# Changing a nanobody's interface with a tail assembly chaperone

The starting design is a 125-residue nanobody that sits against a mostly helical surface of its target, a tail assembly chaperone from Enterobacterales. No experiments stand behind the structures or binding outcomes here; all are computed predictions.

Target sequence: MATKFTLNPKPTFKLSVSIPRPGEDDGVVTLIVRHKTRKQLKDMEDNLKRAAELVDGSADQVDAPLNYLAEIIESWNIDSEYNRDNLALLLENYPRAFDSIVSAYTKELYAVREKNS

Starting nanobody: QVQLQESGGGLVQPGGSLRLSCAASGFTIIFYIMSWVRQAPGEGREWVSYITPGGLFTYYADSVKGRFTIARDNVKNTLYLLMDSLKSDDTAVYYCARAEWLFRGGRLRKVFDVWGQGTQVTVSS

This is the structural model for those sequences.
Amino acid sequence: MATKFTLNPKPTFKLSVSIPRPGEDDGVVTLIVRHKTRKQLKDMEDNLKRAAELVDGSADQVDAPLNYLAEIIESWNIDSEYNRDNLALLLENYPRAFDSIVSAYTKELYAVREKNS
Amino acid sequence: QVQLQESGGGLVQPGGSLRLSCAASGFTIIFYIMSWVRQAPGEGREWVSYITPGGLFTYYADSVKGRFTIARDNVKNTLYLLMDSLKSDDTAVYYCARAEWLFRGGRLRKVFDVWGQGTQVTVSS
């Protein structure tokens, strides 16, 4: 075997996320997350901005954060099945979870892109 | 202790330019949504611009699009607002703010948890 380097990045990678909990220390969750290109991320961020600007109660406003996380999360180490219903429950029970996951994800991608910059 | 401190405001002629600075301490701005918000005399606060974590994307209110640029300096841990083609309507106190997404009760909104003290920008002929 000559080499393992390819032009294609790994399709997934591990991400550790600290999620704030009321009256407790942060809970640490390990996710397996998908690599996204800058163009894919731009589209995802544009959708979040659009959702935050919509009149209250629209269907897009409810779905946007779930759609964002579903694009990036492949699996998790939580003792419940990873699926859309349980993802929605995570966000409902832990209101800061969305921001924590997005920030950790973009921090990890940013660190890769800003190496030597 | 988490702090934000703005500077660079002042009096400028219409059509002029200013660069506002926001120095952060107690946290690293690259990992947060960082925003500029302004408040004109007798009015409510108006969102101006934000930059996403990692600095990957920037967003602007329609009223400033094409004239203002949000930027950051990772080494100085400082956020900037570059303002060109200033108009009298841009007269306001400009605040730097740290934001995060809050998803609760089916609603997604941006909440600001750290604010600077503000810097006055006055555009007058």

Numbering runs sequentially along each chain, not by an antibody scheme. In the binder's CDR2 loop, Phe57 and Tyr59 lie along the target helix spanning Arg38 to Lys49. In CDR3, Trp101, Phe103 and Leu108 meet hydrophobic target side chains, while Glu100 and Arg107 form salt bridges with target Arg96 and Asp56, respectively.

1. Do p.Glu100Arg and p.Val111Thr strengthen or weaken the predicted complex? They strengthen it. Binder Glu100 pairs with target Arg96 but also lies against the negatively charged target Asp99, and Arg100 turns that likely repulsion into a salt bridge. Binder Val111 only grazes target Arg96, whereas Thr111 hydrogen-bonds to it, as does the backbone of binder Trp101. Better matching of charges and polar groups probably explains the gain, though neither change is tested alone. Both are carried forward into the best design so far.

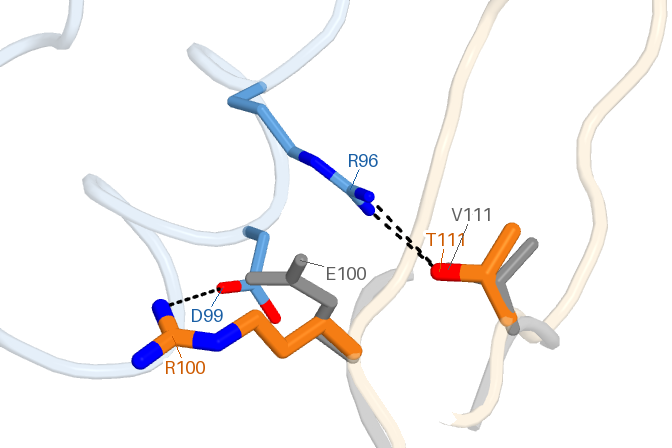
The changes p.Glu100Arg and p.Val111Thr, with old side chains in gray, new ones in orange, and target Arg96 and Asp99 in blue. Dashes in these pictures mark polar contacts in a single prediction; the discussion ignores those that don't recur across predictions.

2. Are p.Tyr32His and p.Phe103Tyr neutral as far as predicted binding goes? Yes, roughly neutral. Binder position 32 makes no lasting target contact with either side chain. Binder Tyr103 keeps the phenylalanine's contacts with target Pro65 and Leu91 and its backbone hydrogen bond with target Pro95, and also reaches target Glu92. The site seems to accept a hydroxyl when the ring remains. Neither change is kept.

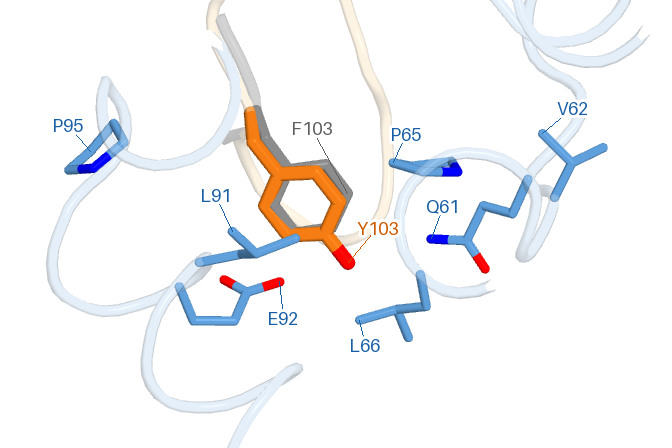
The change p.Phe103Tyr among target Pro65, Leu91, Glu92 and Pro95.

3. How do p.Ile30Trp and p.Phe103Gln affect the computed favourability of binding? It goes down. Binder Trp30 touches target Val112 just as isoleucine does. Binder Gln103 holds on to target Pro65 but loses Leu91 and the backbone bond with Pro95, while binder Trp101 loses its backbone bonds to target Arg96 and Asp99. A flexible amide may fill this hydrophobic site poorly and loosen the loop, although Trp30 could contribute. Both changes are dropped.

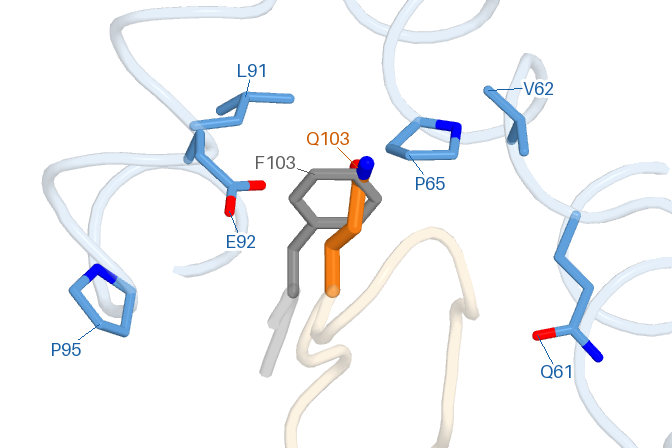
The change p.Phe103Gln with target Pro65, Leu91 and Pro95.

4. Do p.Phe31Lys and p.Trp101Asp strengthen modelled binding? No, it gets far weaker. In the best design so far, binder Phe31 touches target Lys107, Val112 and Glu114, and binder Trp101 rests against target Leu48, Ala52, Phe98 and Asp99. The variant cannot be placed reliably, so its contacts are unknown. Aspartate would plausibly be costly in a hydrophobic patch beside another acid, as would lysine beside target Lys107. Neither is kept.

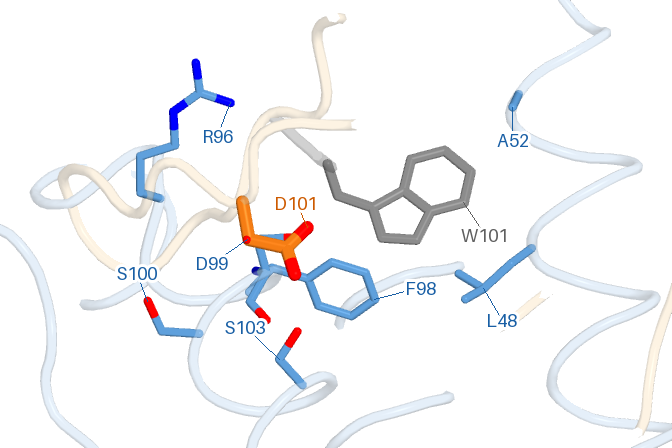
The change p.Trp101Asp, laid onto the earlier design's pose, near target Leu48, Ala52, Phe98 and Asp99.

5. Do p.Trp101Phe and p.Gly106Phe strengthen or weaken the predicted complex? They weaken it greatly, and no convincing arrangement emerges. At binder position 101, phenylalanine offers less surface than tryptophan to cover target Leu48, Ala52 and Phe98. At binder position 106, it adds bulk and restricts the backbone where glycine only skims target Gln61, Val62 and Glu92. Either could be responsible, and both are discarded.

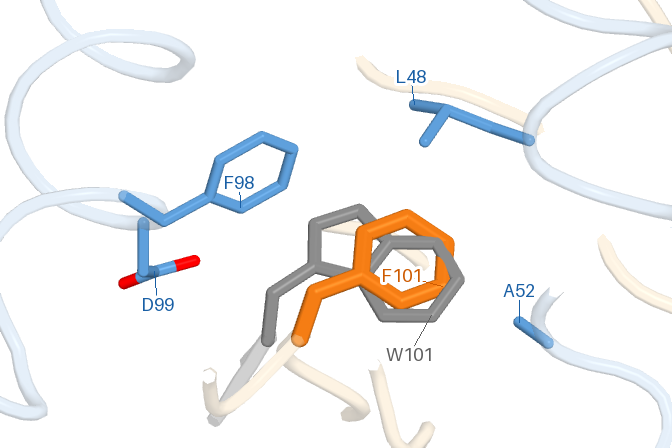
The change p.Trp101Phe beside target Leu48, Ala52, Phe98 and Asp99.

6. Are p.Trp101Tyr and p.Leu102Tyr neutral for predicted binding? No, they are highly detrimental. Binder Tyr101 still meets target Ala52 and Phe98, but loses Leu48 and the backbone bonds to Arg96 and Asp99. Binder Tyr102 hardly reaches target Pro95 and Arg96, where leucine sits closely. Hydrogen bonds from binder Tyr59, Arg107 and Thr111 also disappear, suggesting a wider disturbance. Aromatic character alone may not suffice at position 101, though Tyr102 clouds that reading. The pair is dropped.

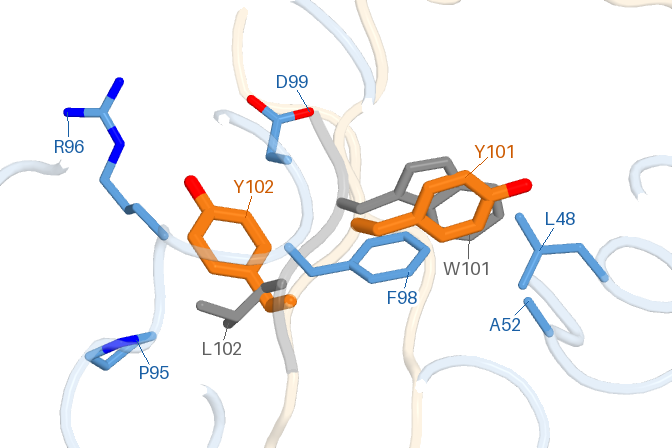
The changes p.Trp101Tyr and p.Leu102Tyr with target Leu48, Ala52, Pro95, Arg96 and Phe98.

7. How is the computed favourability of binding affected by p.Phe31Ile and p.Tyr59Phe? It falls sharply, leaving no dependable model of the complex. Binder Tyr59 lies against target Glu45, Asp46 and Lys49 and hydrogen-bonds to both the side chain and backbone of Asp46. Phenylalanine lacks the hydroxyl for those bonds, a likely cause, although binder Ile31 may also fit target Lys107 less well than a flat ring does. Neither change is kept.

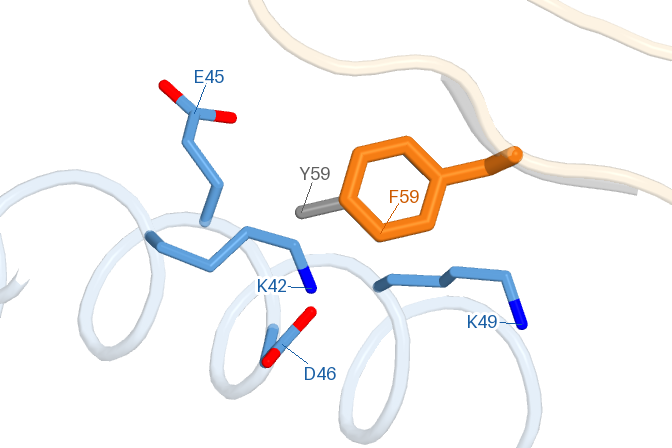
The change p.Tyr59Phe alongside target Lys42, Glu45, Asp46 and Lys49.

8. Do p.Gly54Phe and p.Lys110Leu strengthen modelled binding? Yes, they strengthen it. Binder Gly54 only brushes target Tyr110, whereas Phe54 settles against target Thr106, Lys107, Tyr110 and Ala111. Binder position 110 has no persistent contact before or after, so covering more helix with the new ring is the likelier explanation, though an indirect effect of leucine remains possible. There are apparent costs: binder Trp101 loses its backbone bond to target Arg96 and its packing against Asp99, and binder Arg100 now lies near the like charge of target Arg96. Both changes join the best design so far.

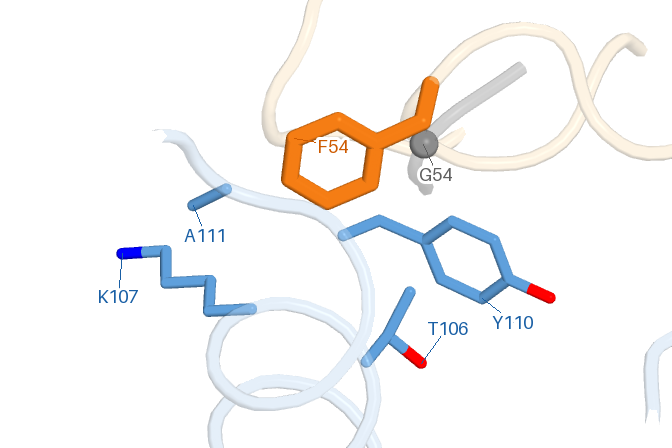
The change p.Gly54Phe with target Thr106, Lys107, Tyr110 and Ala111.

9. Do p.Tyr59Pro and p.Arg107Glu strengthen or weaken the predicted complex? They weaken it severely, and the binder's placement becomes uncertain. Proline removes the ring and hydroxyl that engage target Asp46 and may distort the binder's backbone. Glutamate would face target Asp56 with a like charge where binder Arg107 makes a salt bridge. Both are discarded.

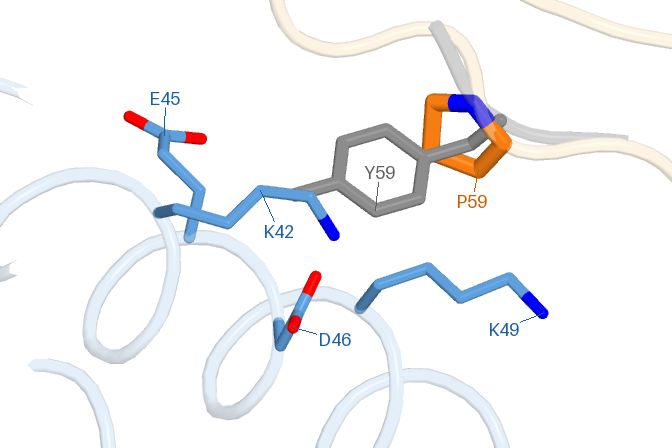
The change p.Tyr59Pro, laid onto the earlier design's pose, near target Glu45, Asp46 and Lys49.

10. Are p.Gly106Val and p.Arg107Leu neutral for predicted binding? No, they are detrimental. Binder Val106 makes firmer contact with target Val62 than glycine does, and binder Leu107 lies against target Asp56 and Gly57, but the salt bridge to Asp56 is gone. Added nonpolar contact apparently fails to repay the loss of a charged partner for this target loop. Neither is kept.

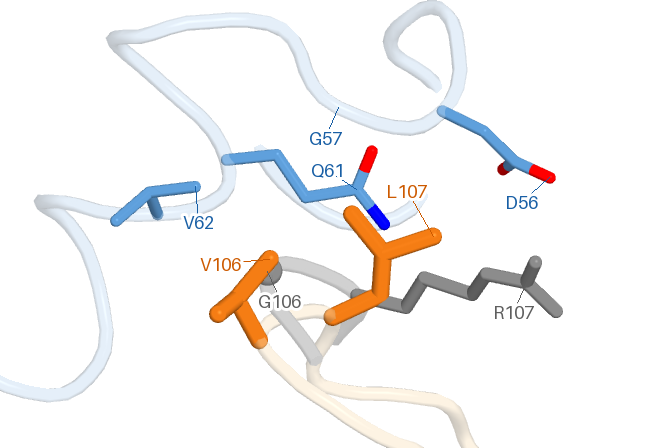
The changes p.Gly106Val and p.Arg107Leu beside target Asp56, Gly57, Gln61 and Val62.

11. How do p.Phe57Leu and p.Gly106Asp affect the computed favourability of binding? It drops steeply, with no trustworthy structure to inspect. Binder Phe57 spans target Arg38, Leu41, Lys42 and Glu45, where even the charged side chains offer nonpolar stems that leucine may cover less well. Aspartate at binder position 106 could also strain the loop or bring an unpaired charge near target Val62. The pair is dropped.

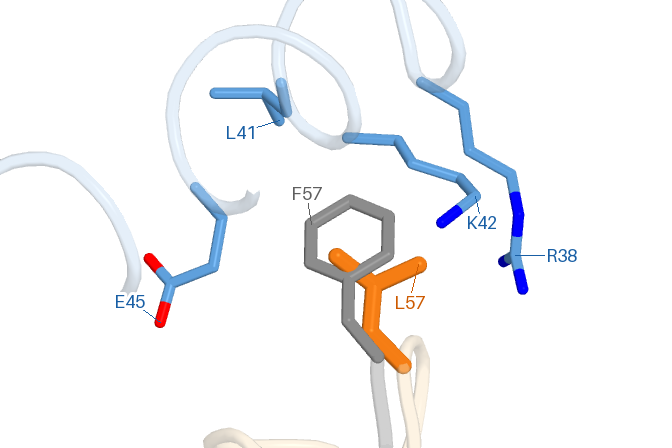
The change p.Phe57Leu among target Arg38, Leu41, Lys42 and Glu45.

12. Do p.Arg104Trp and p.Gly106Tyr strengthen modelled binding? No, it stays about the same. Binder Arg104 has no stable contact, while Trp104 reaches target Glu92 and Pro95. Binder Tyr106 replaces glycine's glancing contacts with packing against target Val62 and a backbone hydrogen bond with target Gly57. These added contacts do not explain the lack of gain, but position 106 can evidently hold a large ring in this setting. The best design so far is unchanged.

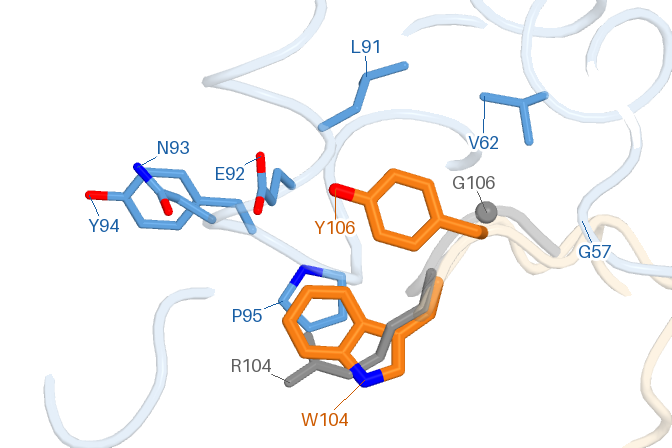
The changes p.Arg104Trp and p.Gly106Tyr with target Gly57, Val62, Glu92 and Pro95.

13. Do p.Tyr59Ala and p.Leu108Ile strengthen or weaken the predicted complex? They weaken it greatly, and no reliable binding position remains. Alanine cannot reproduce the tyrosine's packing or its bonds to target Asp46. Binder Leu108 touches target Leu48 and bonds through its backbone to target Gln61, a fit that isoleucine's branching near the backbone might upset. Neither change is kept.

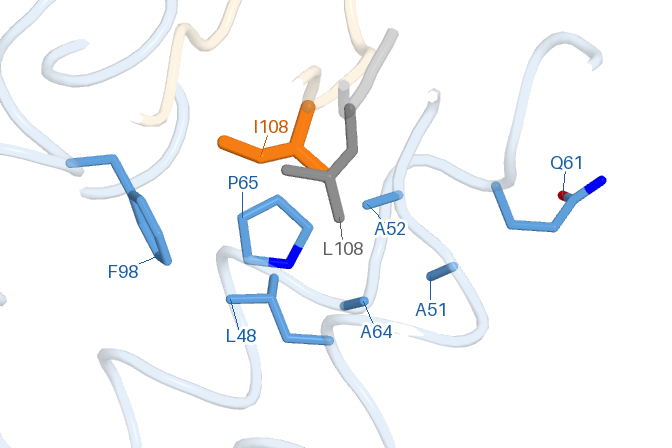
The change p.Leu108Ile near target Leu48, Gln61, Pro65 and Phe98.

14. Are p.Phe57Leu and p.Phe103Ser neutral for predicted binding? No, they are strongly detrimental, and the new contacts cannot be assigned. The binder gives up the ring beside target Leu41 and Lys42 and the ring against target Val62, Pro65 and Leu91. The recurrence of p.Phe57Leu in a large loss casts suspicion on it, but small, polar serine is also an unlikely fit for a hydrophobic patch. Both are dropped.

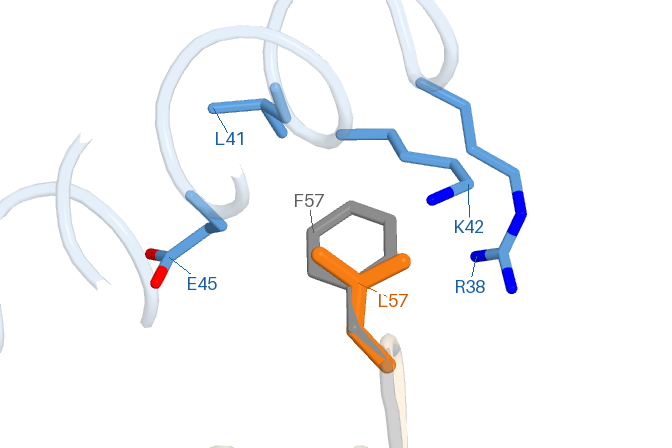
The change p.Phe57Leu beside target Arg38, Leu41, Lys42 and Glu45.

15. How is the computed favourability of binding affected by p.Arg107His and p.Leu108Thr? It goes far down. Binder His107, shorter than arginine and mostly uncharged, loses the salt bridge with target Asp56 and only grazes target Gln61. Binder Thr108 touches target Pro65 but gives up Leu48 and the backbone bond to Gln61. This stretch of CDR3 appears to lose its anchoring, and neither change is kept.

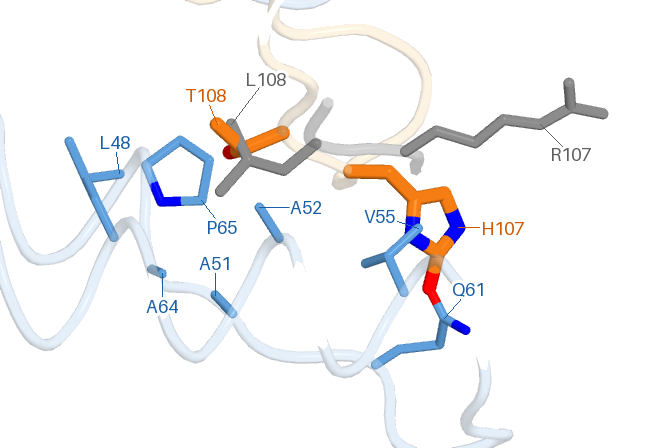
The changes p.Arg107His and p.Leu108Thr with target Leu48, Gln61 and Pro65.

The best design overall comes from trial 8 and carries p.Gly54Phe, p.Glu100Arg, p.Lys110Leu and p.Val111Thr. It is predicted to bind far better than the start, with moderate confidence in the modelled interface.

Final nanobody: QVQLQESGGGLVQPGGSLRLSCAASGFTIIFYIMSWVRQAPGEGREWVSYITPFGLFTYYADSVKGRFTIARDNVKNTLYLLMDSLKSDDTAVYYCARARWLFRGGRLRLTFDVWGQGTQVTVSS

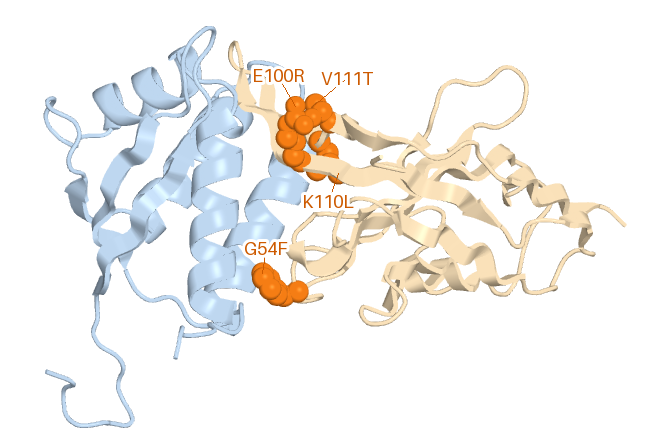
The whole final complex, with the target pale blue, the binder pale orange and side chains that differ from the start as orange spheres.

Because the changes all come in pairs, preferences at single positions are inferences. The predictions favour a binder that lays aromatic rings on the target's helices: Phe54 by target Tyr110, Phe57 by target Leu41, Tyr59 with its hydroxyl at target Asp46, Trp101 over target Leu48, Ala52 and Phe98, and phenylalanine or tyrosine at 103 by target Pro65 and Leu91. Around these, they favour binder Arg107 paired with target Asp56, leucines at binder positions 102 and 108, and binder Arg100 with Thr111 near target Arg96 and Asp99. They disfavour shrinking the central rings, removing the Tyr59 hydroxyl or losing the positive charge at binder position 107, and they show no clear benefit from extra bulk at binder positions 104 and 106.